Redesigning a minibinder against a cyclophilin TM1367-like domain

The site on this cyclophilin TM1367-like domain-containing protein posed a mixed chemical problem. Its strands presented aromatic rings, while the surrounding loops combined nonpolar side chains with acidic and basic ones. A binder had to cover the greasy surfaces without leaving polar groups stranded. All structures and binding effects described here came from computer models, and none was measured.

Target sequence: MVKKIKIITKATGAVEAEITWEKNPKTAEAVWRALPIEAHAATWGDEIYFPIPVKVGEENPQETVELGDLGYWPPGNSFCIFFGPTPVSRGDEIRPASPVNVFGKVVGDPRVFKKVKDGDLVRIERAE

Starting binder, an 87-residue helical minibinder: QNYMERELREFMALADEVKNPEVREKVERLIYKQLRGPHFRYLIEKFEEVEARGDEDREARERLIREFERVARYLLREIREIIEEAQ

Here is the predicted structure of the unmutated complex.
């Protein structure tokens, strides 16, 4: 099951993404049910993240992720958007601070999120 | 514990070398954000767990030190970029 969302910031405009239930169905369901979400983004290398009102533990977490992945980071209850290496990455890999539950993916070029600055408002909405 | 204070002190000394006060404030804000942020706090907590085990796994300690070093090098790169943009 795949459902569409919009990730909206002033720097990027509305960016299409998808929530997928394949890898982490409990995480995906919790995030979907929590929408809409508004928060202030923080940056961490080529990642933006923000806390959300979702409390799930590790489900099927990954130590590295793919370009454009949406991940849930349990230690910070955070929605994470990955668009390149992070401070703990080795080479060109994309590595969260600790394993994340991947629950979705940006549609199109996720590197548009490089424009998002620390403190920017981020809104996540269902697109369907 | 004392890693947080030492790292903060070392990075703030670098910020003090920045002559432009607006750039220095930007650098200081970045340093505080990163060292007080959840990702660095998570690494500190993991390091403290390894130390608390008594006969700690030497490889786990060395791996965490290397992760601290990676974060430090990345932060230094970000600081350099801020300084260069202001020029």
């Amino acid at each position: 099951m795949v459902k569409k969302i919009k990730i909206i910031t002033k720097a990027t405009g509305a960016v299409e993404a998808e929530i997928t239930w394949e890898k982490n169905p409990k995480t995906a369901e919790a995030v979907w049910r929590a929408l809409p979400i508004e928060a202030h983004a923080a940056t961490w290398g080529d990642e933006i993240y923000f806390p959300i009102p979702v409390k799930v533990g590790e489900e099927n977490p990954q130590e590295t992720v793919e370009l454009g992945d949406l991940g849930y980071w349990p230690p910070g209850n955070s929605f994470c958007i990955f668009f390149g290496p992070t401070p703990v990455s080795r080479g060109d890999e994309i590595r969260p601070a600790s394993p994340v539950n991947v629950f979705g993916k940006v549609v199109g070029d996720p590197r548009v999120f490089k424009k998002v600055k620390d403190g920017d408002l981020v809104r996540i909405e269902r697109a369907e | 514990q004392n890693y947080m204070e030492r790292e903060l002190r070392e990075f703030m000394a670098l910020a003090d070398e920045v002559k432009n006060p607006e750039v220095r404030e930007k650098v200081e804000r970045l340093i505080y954000k990163q060292l007080r942020g959840p990702h660095f706090r998570y690494l500190i907590e993991k390091f403290e767990e390894v130390e608390a085990r008594g006969d700690e796994d030497r490889e786990a300690r060395e791996r965490l030190i290397r992760e601290f070093e990676r974060v430090a090098r990345y932060l230094l790169r970000e600081i350099r970029e801020i300084i260069e943009e202001a020029q």

Each mutant was compared with the parent, meaning the best design up to that point. Every replacement was made in the binder.

1. E67L replaced a glutamate in helix 4 that only grazed the target's Val88 and Arg90. The variant was predicted to bind far more avidly than the parent. Leu67 settled against Val88, and the binder's Arg70 gained a salt bridge to the target's Glu93, although it also came near the like charge of Arg95. Leucine probably suited this spot because it could cover a valine without the cost of stripping water from a carboxylate. E67L was carried forward.

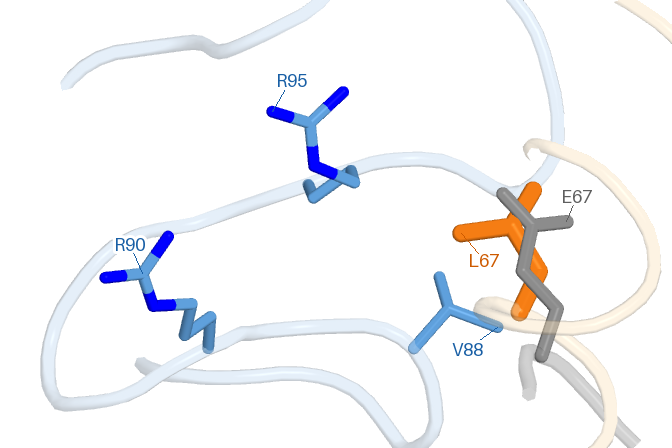
E67L beside the target's Val88, Arg90 and Arg95, with the old side chain in gray, the new one in orange and target residues in blue. Dashes in these pictures mark polar contacts in a single prediction; some don't hold up in repeat predictions, and the text doesn't count them.

2. Y74W enlarged a helix 4 ring that rested on the target's Pro87. As a result, much of the predicted affinity was lost. Trp74 touched more of the target, reaching Trp44 and Gly45 as well as Pro87. However, the binder's Lys33 lost its hydrogen bonds to the target's Thr43, and Arg70 lost its salt bridge to Glu93. The larger ring may have made room for itself at the expense of polar contacts elsewhere. Tyrosine stayed.

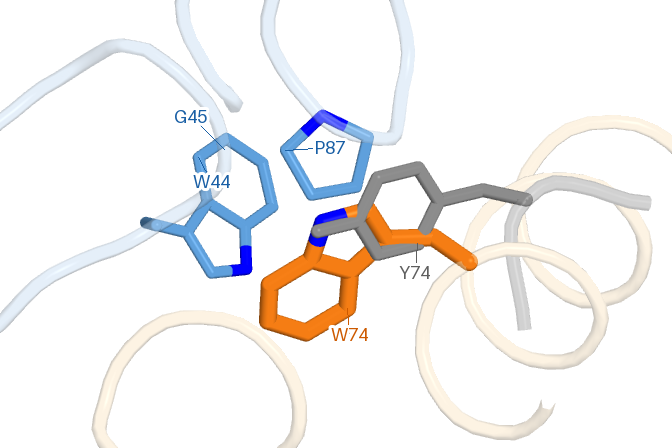
Y74W with the target's Trp44, Gly45 and Pro87.

3. P38A removed the proline at the start of helix 3, which lay against the target's Tyr49 and Trp73. Next to the parent, this mutant was expected to bind worse. Ala38 touched the same rings and made a backbone hydrogen bond to Tyr49. The binder's His39 gained hydrogen bonds to the target's Glu47 and Tyr49, and Val71 packed against Pro87. Meanwhile, Lys33 lost its hold on the backbone of the target's Thr43 and its salt bridge to Asp118. Proline's rigidity may have helped to position this part of the binder, and it was retained.

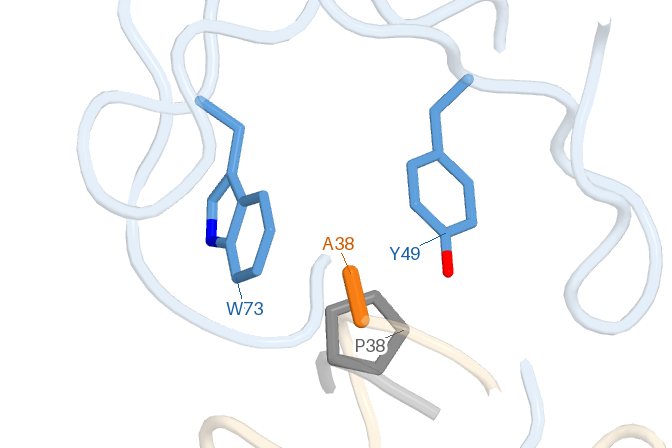
P38A with the target's Tyr49 and Trp73.

4. N2T+V71A changed a loop asparagine with no lasting target contact and a helix 4 valine that brushed the target's Pro87 and Val88. In the models, this mutant looked like an improvement. Thr2 also stayed clear of the target, but the backbone of Ala71 hydrogen-bonded to that of Pro87, and the binder's His39 gained a hydrogen bond to the target's Trp44. A smaller side chain plausibly let the helix approach the loop more closely, although neither replacement was tested alone. Both joined E67L in the new parent.

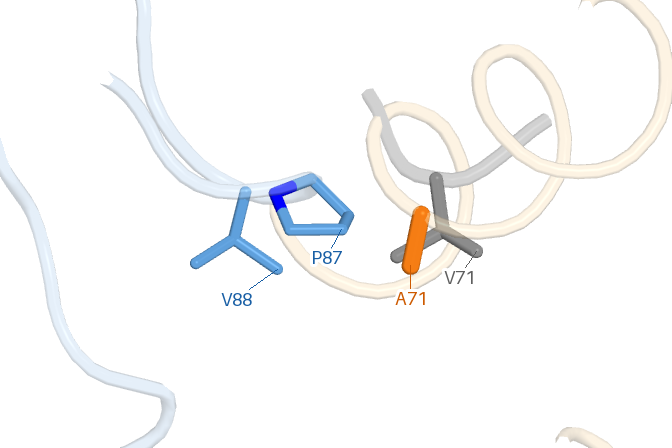
V71A with the target's Pro87 and Val88.

5. Y42D+A71T altered a helix 3 tyrosine that lay on the target's Trp73, Pro75 and Ser98, along with the alanine whose backbone met Pro87. With these replacements, engagement of the target was predicted to be severely impaired. No reliable bound arrangement emerged, so there were no new contacts to read. Aspartate would put a charge where a ring had covered largely nonpolar surface, and threonine would restore a branched side chain beside the loop. Either could have been responsible, and neither was kept.

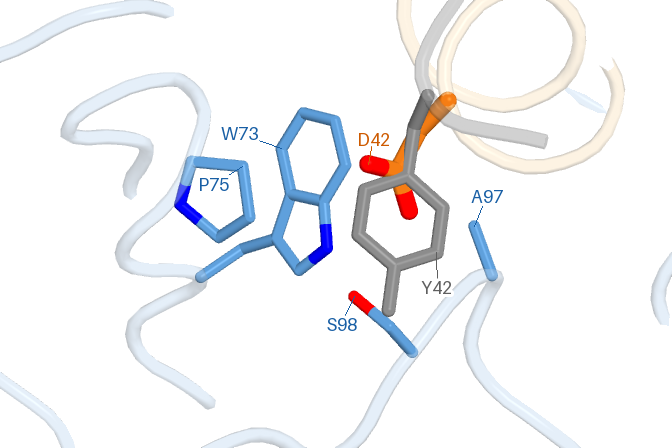
Y42D with the target's Trp73, Pro75, Ala97 and Ser98.

6. Y74W was tried in the updated parent, where Tyr74 touched the target's Gly45 and Pro87. In this setting, the replacement seemed unfavorable to predicted binding. Trp74 contacted only Pro87, and the hydrogen bond from the binder's His39 to the target's Trp44 disappeared. In both backgrounds, then, tryptophan came with the loss of polar contacts made by other residues, which suggested that tyrosine was the better fit for the space.

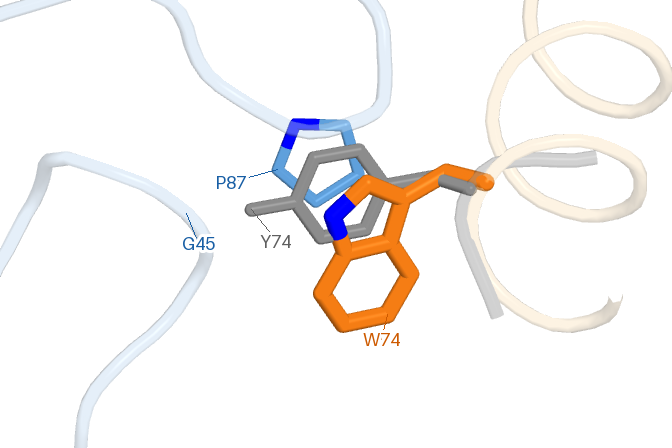
Y74W with the target's Gly45 and Pro87.

7. P38A also returned in the updated parent, whose proline still sat on the target's Tyr49 and Trp73. This variant was judged likely to bind far less avidly than the parent. Ala38 again touched both rings and hydrogen-bonded to Tyr49 through its backbone. The binder's His39 again bonded to the target's Glu47 and Tyr49, this time giving up its hydrogen bond to Trp44. The new bonds apparently did not compensate for losing the proline ring, so the parent stood.

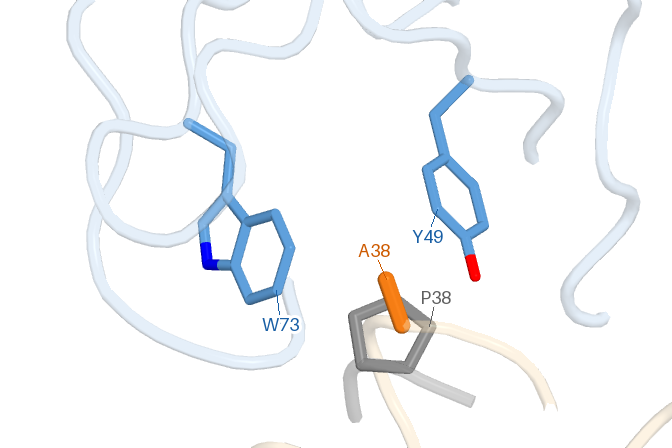
P38A with the target's Tyr49 and Trp73.

8. R36G+P38A paired the replacement of that proline, on the target's Tyr49 and Trp73, with one at a helix 2 arginine that had no steady target contact. Computed affinity fell sharply. Gly36 made no steady contact either, while Ala38 had its backbone bond to Tyr49 but packed only on Trp73. The binder's His39 switched partners as before, and its Gln34 bonded to the backbone of the target's Thr43. Glycine may have loosened the helix, but P38A alone had already produced a large predicted loss. The pair was dropped.

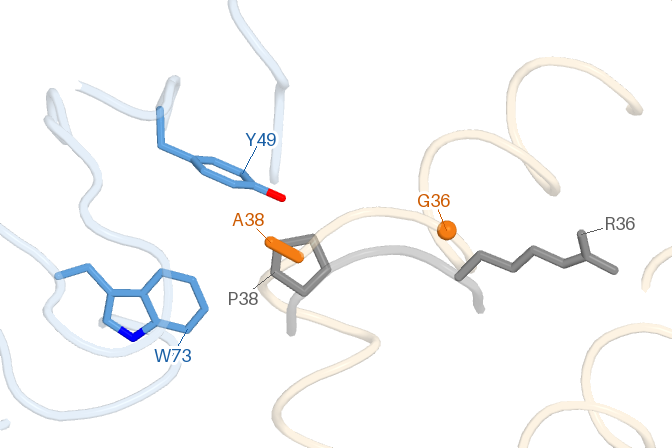
R36G+P38A with the target's Tyr49 and Trp73.

9. K33R+R73Q changed a helix 2 lysine that hydrogen-bonded to the side chain and backbone of the target's Thr43 and formed a salt bridge with Asp118. The binder's Arg73, in helix 4, had no steady contact. Compared with the parent, the mutant was predicted to bind worse. Arg33 preserved the salt bridge but not the bonds to Thr43, and Gln73 stayed off the target. Positive charge alone was probably insufficient, with lysine's compact tip fitting better than a broad guanidinium group, though R73Q could have contributed. Neither was adopted.

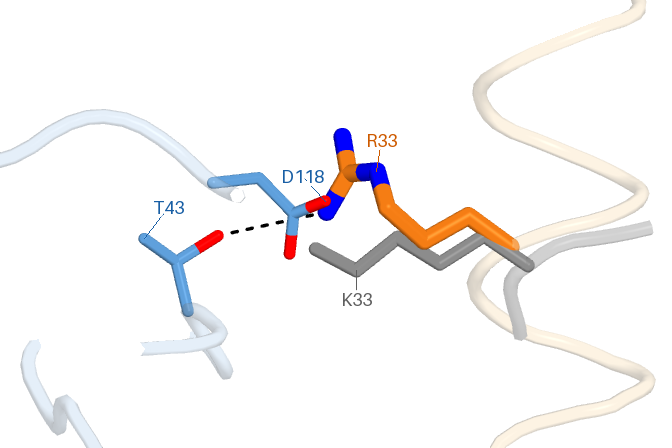
K33R with the target's Thr43 and Asp118.

10. P38F put an aromatic side chain in place of the proline on the target's Tyr49 and Trp73. The modelled mutant looked like a large step backward. Phe38 kept those contacts and extended to the target's Pro51 and Gly76, but the binder's Lys33 lost its salt bridge to Asp118 and His39 its hydrogen bond to Trp44. Since both smaller and larger residues had fared poorly, proline's particular shape and backbone constraint seemed to matter more than the area covered. The parent was unchanged.

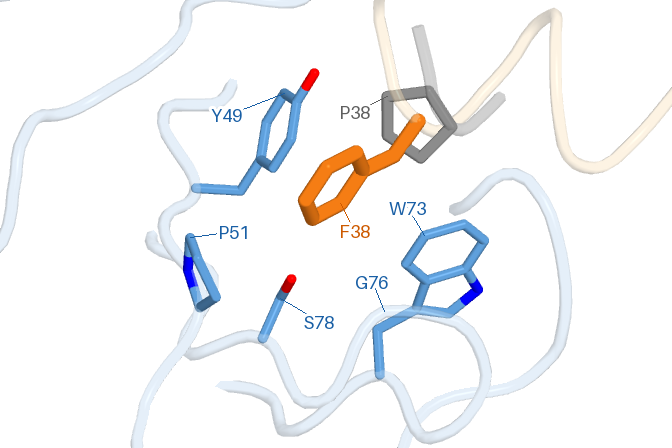
P38F with the target's Tyr49, Pro51, Trp73, Gly76 and Ser78.

11. R70V shortened a helix 4 arginine that packed on the target's Val88 and Arg90, hydrogen-bonded to the Val88 backbone and paired with Glu93. It also lay near the positive charges of Arg90 and Arg95. With valine there, engagement was expected to be greatly weakened. The models gave no trustworthy placement of the binder. Valine could supply neither arginine's reach nor its polar bonds, which presumably outweighed any relief from charge repulsion. Arginine remained.

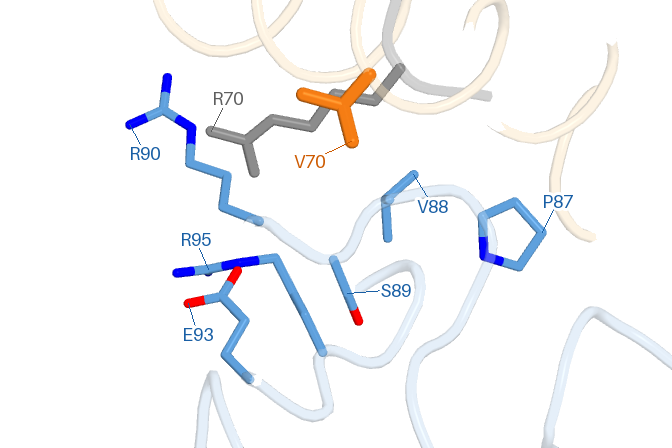
R70V with the target's Pro87, Val88, Ser89, Arg90, Glu93 and Arg95.

12. K33H+P38L replaced both the lysine spanning the target's Thr43 and Asp118 and the proline on Tyr49 and Trp73. The combination appeared strongly unfavorable to computed binding. His33 merely touched Asp118, while Leu38 packed on Trp73 and made a backbone bond to Tyr49. The binder's Gln34 took over hydrogen bonding to Thr43, His39 traded its bond to the target's Trp44 for one to Glu47, and Arg70 lost its salt bridge to Glu93. Losing either lysine's charged tip or proline's ring could have done the damage, and both replacements were discarded.

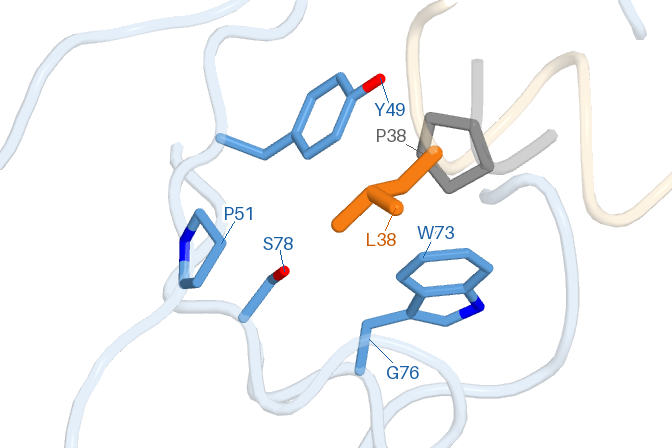
P38L with the target's Tyr49, Pro51, Trp73, Gly76 and Ser78.

13. K33N+R70E removed the lysine that engaged the target's Thr43 and Asp118, and reversed the charge of the arginine that engaged Val88, Arg90 and Glu93. The variant was predicted to bind much less avidly than the parent. Asn33 retained only packing against Asp118. Glu70 formed a salt bridge with Arg90 but had none of arginine's links to Val88 or Glu93, and the binder's His39 lost its bond to the target's Trp44. The new charge pair apparently could not offset the combined losses, so the parent was kept.

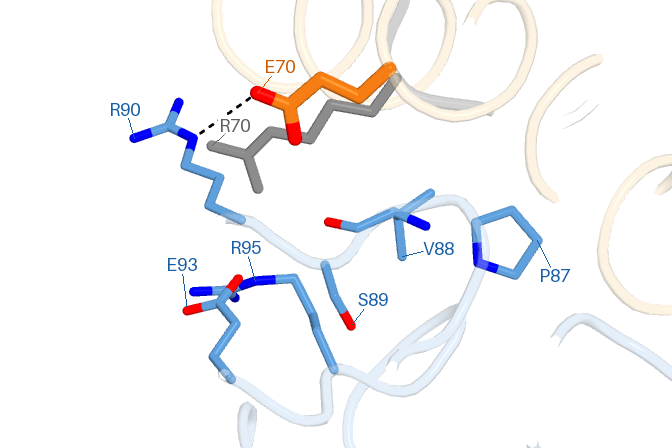
R70E with the target's Pro87, Val88, Ser89, Arg90, Glu93 and Arg95.

14. K33N on its own replaced the lysine bonded to the target's Thr43 and Asp118. Predicted affinity dropped steeply. Asn33 still touched Asp118, but without the salt bridge or the bonds to Thr43. New contacts from the binder's Gln34, Phe40 and Tyr74, to the target's Thr43, Trp44 and Thr86 respectively, did not make up the difference. Asparagine, short and neutral, probably could not do lysine's job and was not kept. Because it sufficed for a large loss, the effect of R70E in the previous mutant remained unresolved.

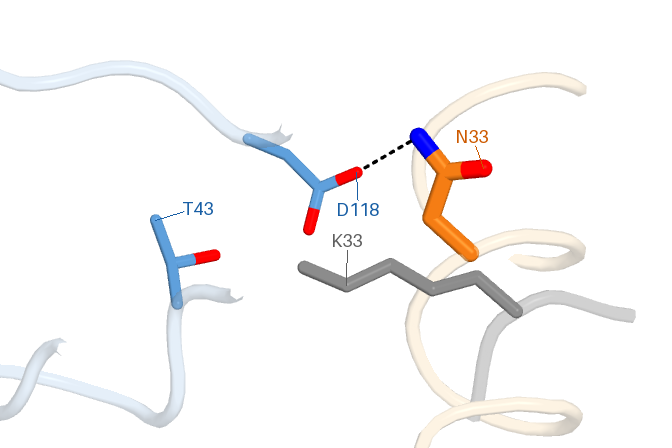
K33N with the target's Thr43 and Asp118.

15. Y42W+A71F enlarged the tyrosine on the target's Trp73, Pro75 and Ser98, and the alanine bonded to the Pro87 backbone. Against the parent, this mutant was computed to bind worse. Trp42 kept tyrosine's partners. Phe71 packed on the target's Trp44 and Pro87 but lacked the backbone bond, and the binder's Leu67 came away from Val88, although Gln34 gained a hydrogen bond to Trp44. Bulk at position 71 may have pushed helix 4 off the loop, but the replacements were not separated. Neither went forward.

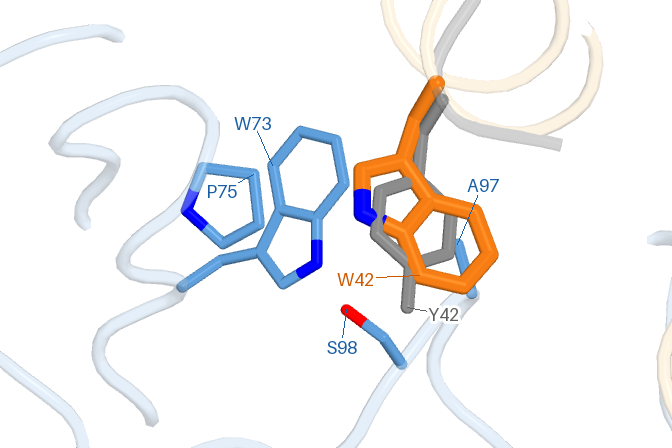
Y42W with the target's Trp73, Pro75, Ala97 and Ser98.

16. H39I+L43V changed a helix 3 histidine that hydrogen-bonded to the target's Trp44 and nestled among Trp44, Tyr49, Trp73 and Ala97. The binder's Leu43, in the same helix, had no steady target contact. By prediction, the mutant was a major setback. Ile39 still touched the aromatic rings but lost the hydrogen bond and Ala97, while Val43 stayed off the target. The binder shifted, making new contacts through helix 4 as Leu67 and Arg70 lost their links to the target's Val88. The pocket may have needed a flat, polar ring, though L43V could also have disturbed the binder's own packing. The pair was set aside.

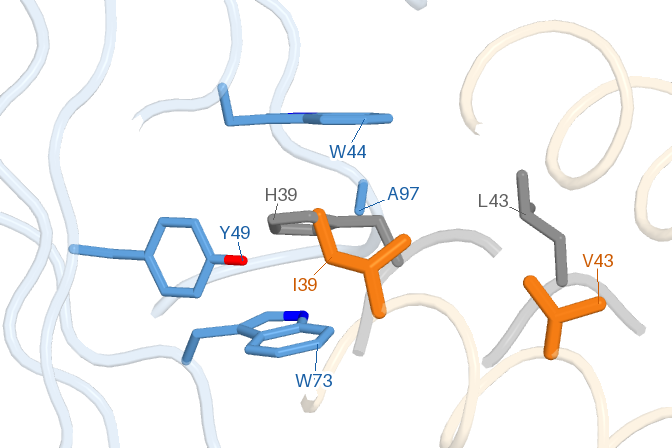
H39I+L43V with the target's Trp44, Tyr49, Trp73 and Ala97.

17. P38L alone replaced the proline lying on the target's Tyr49 and Trp73. With leucine in place, engagement was predicted to be heavily impaired. Leu38 packed on the target's Pro51 and Trp73 and made a backbone bond to Tyr49. As with alanine, the binder's His39 bonded to Glu47 and Tyr49 and lost its bond to Trp44. This again suggested that a nonpolar side chain could not stand in for proline's rigid ring, and the parent was retained.

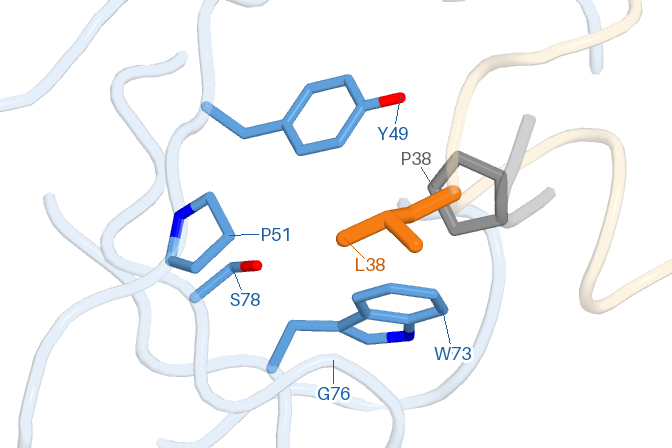
P38L with the target's Tyr49, Pro51, Trp73, Gly76 and Ser78.

The best design overall was mutant 4, carrying N2T+E67L+V71A. It had a confidently modelled interface and was predicted to bind far better than the starting binder.

Final sequence: QTYMERELREFMALADEVKNPEVREKVERLIYKQLRGPHFRYLIEKFEEVEARGDEDREARERLIRLFERAARYLLREIREIIEEAQ

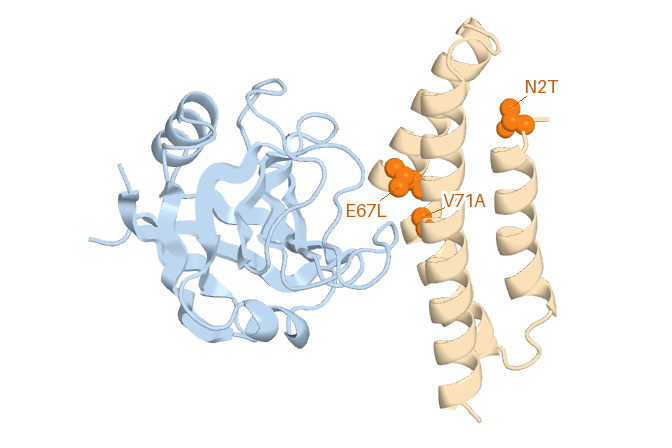
The whole final complex, with the target in pale blue, the binder in pale orange and side chains that differ from the start as orange spheres.

On the binder's helices 2 and 3, the predictions favored lysine at position 33, linking the target's Thr43 and Asp118, and proline at 38, against Tyr49 and Trp73. With less certainty, since they were changed only in pairs, they favored histidine at 39, bonded to the target's Trp44, and an aromatic ring at 42, over Trp73 and Pro75.

On helix 4, they favored nonpolar leucine at position 67 against the target's Val88, arginine at 70 reaching the Val88 backbone and Glu93, and tyrosine at 74 on Gly45 and Pro87. Position 71 probably needed a small residue that let its backbone meet Pro87. The predictions argued against replacing Pro38, shortening or neutralizing Lys33 or Arg70, and enlarging Tyr74, and more generally against new contacts gained at the cost of the existing polar ones.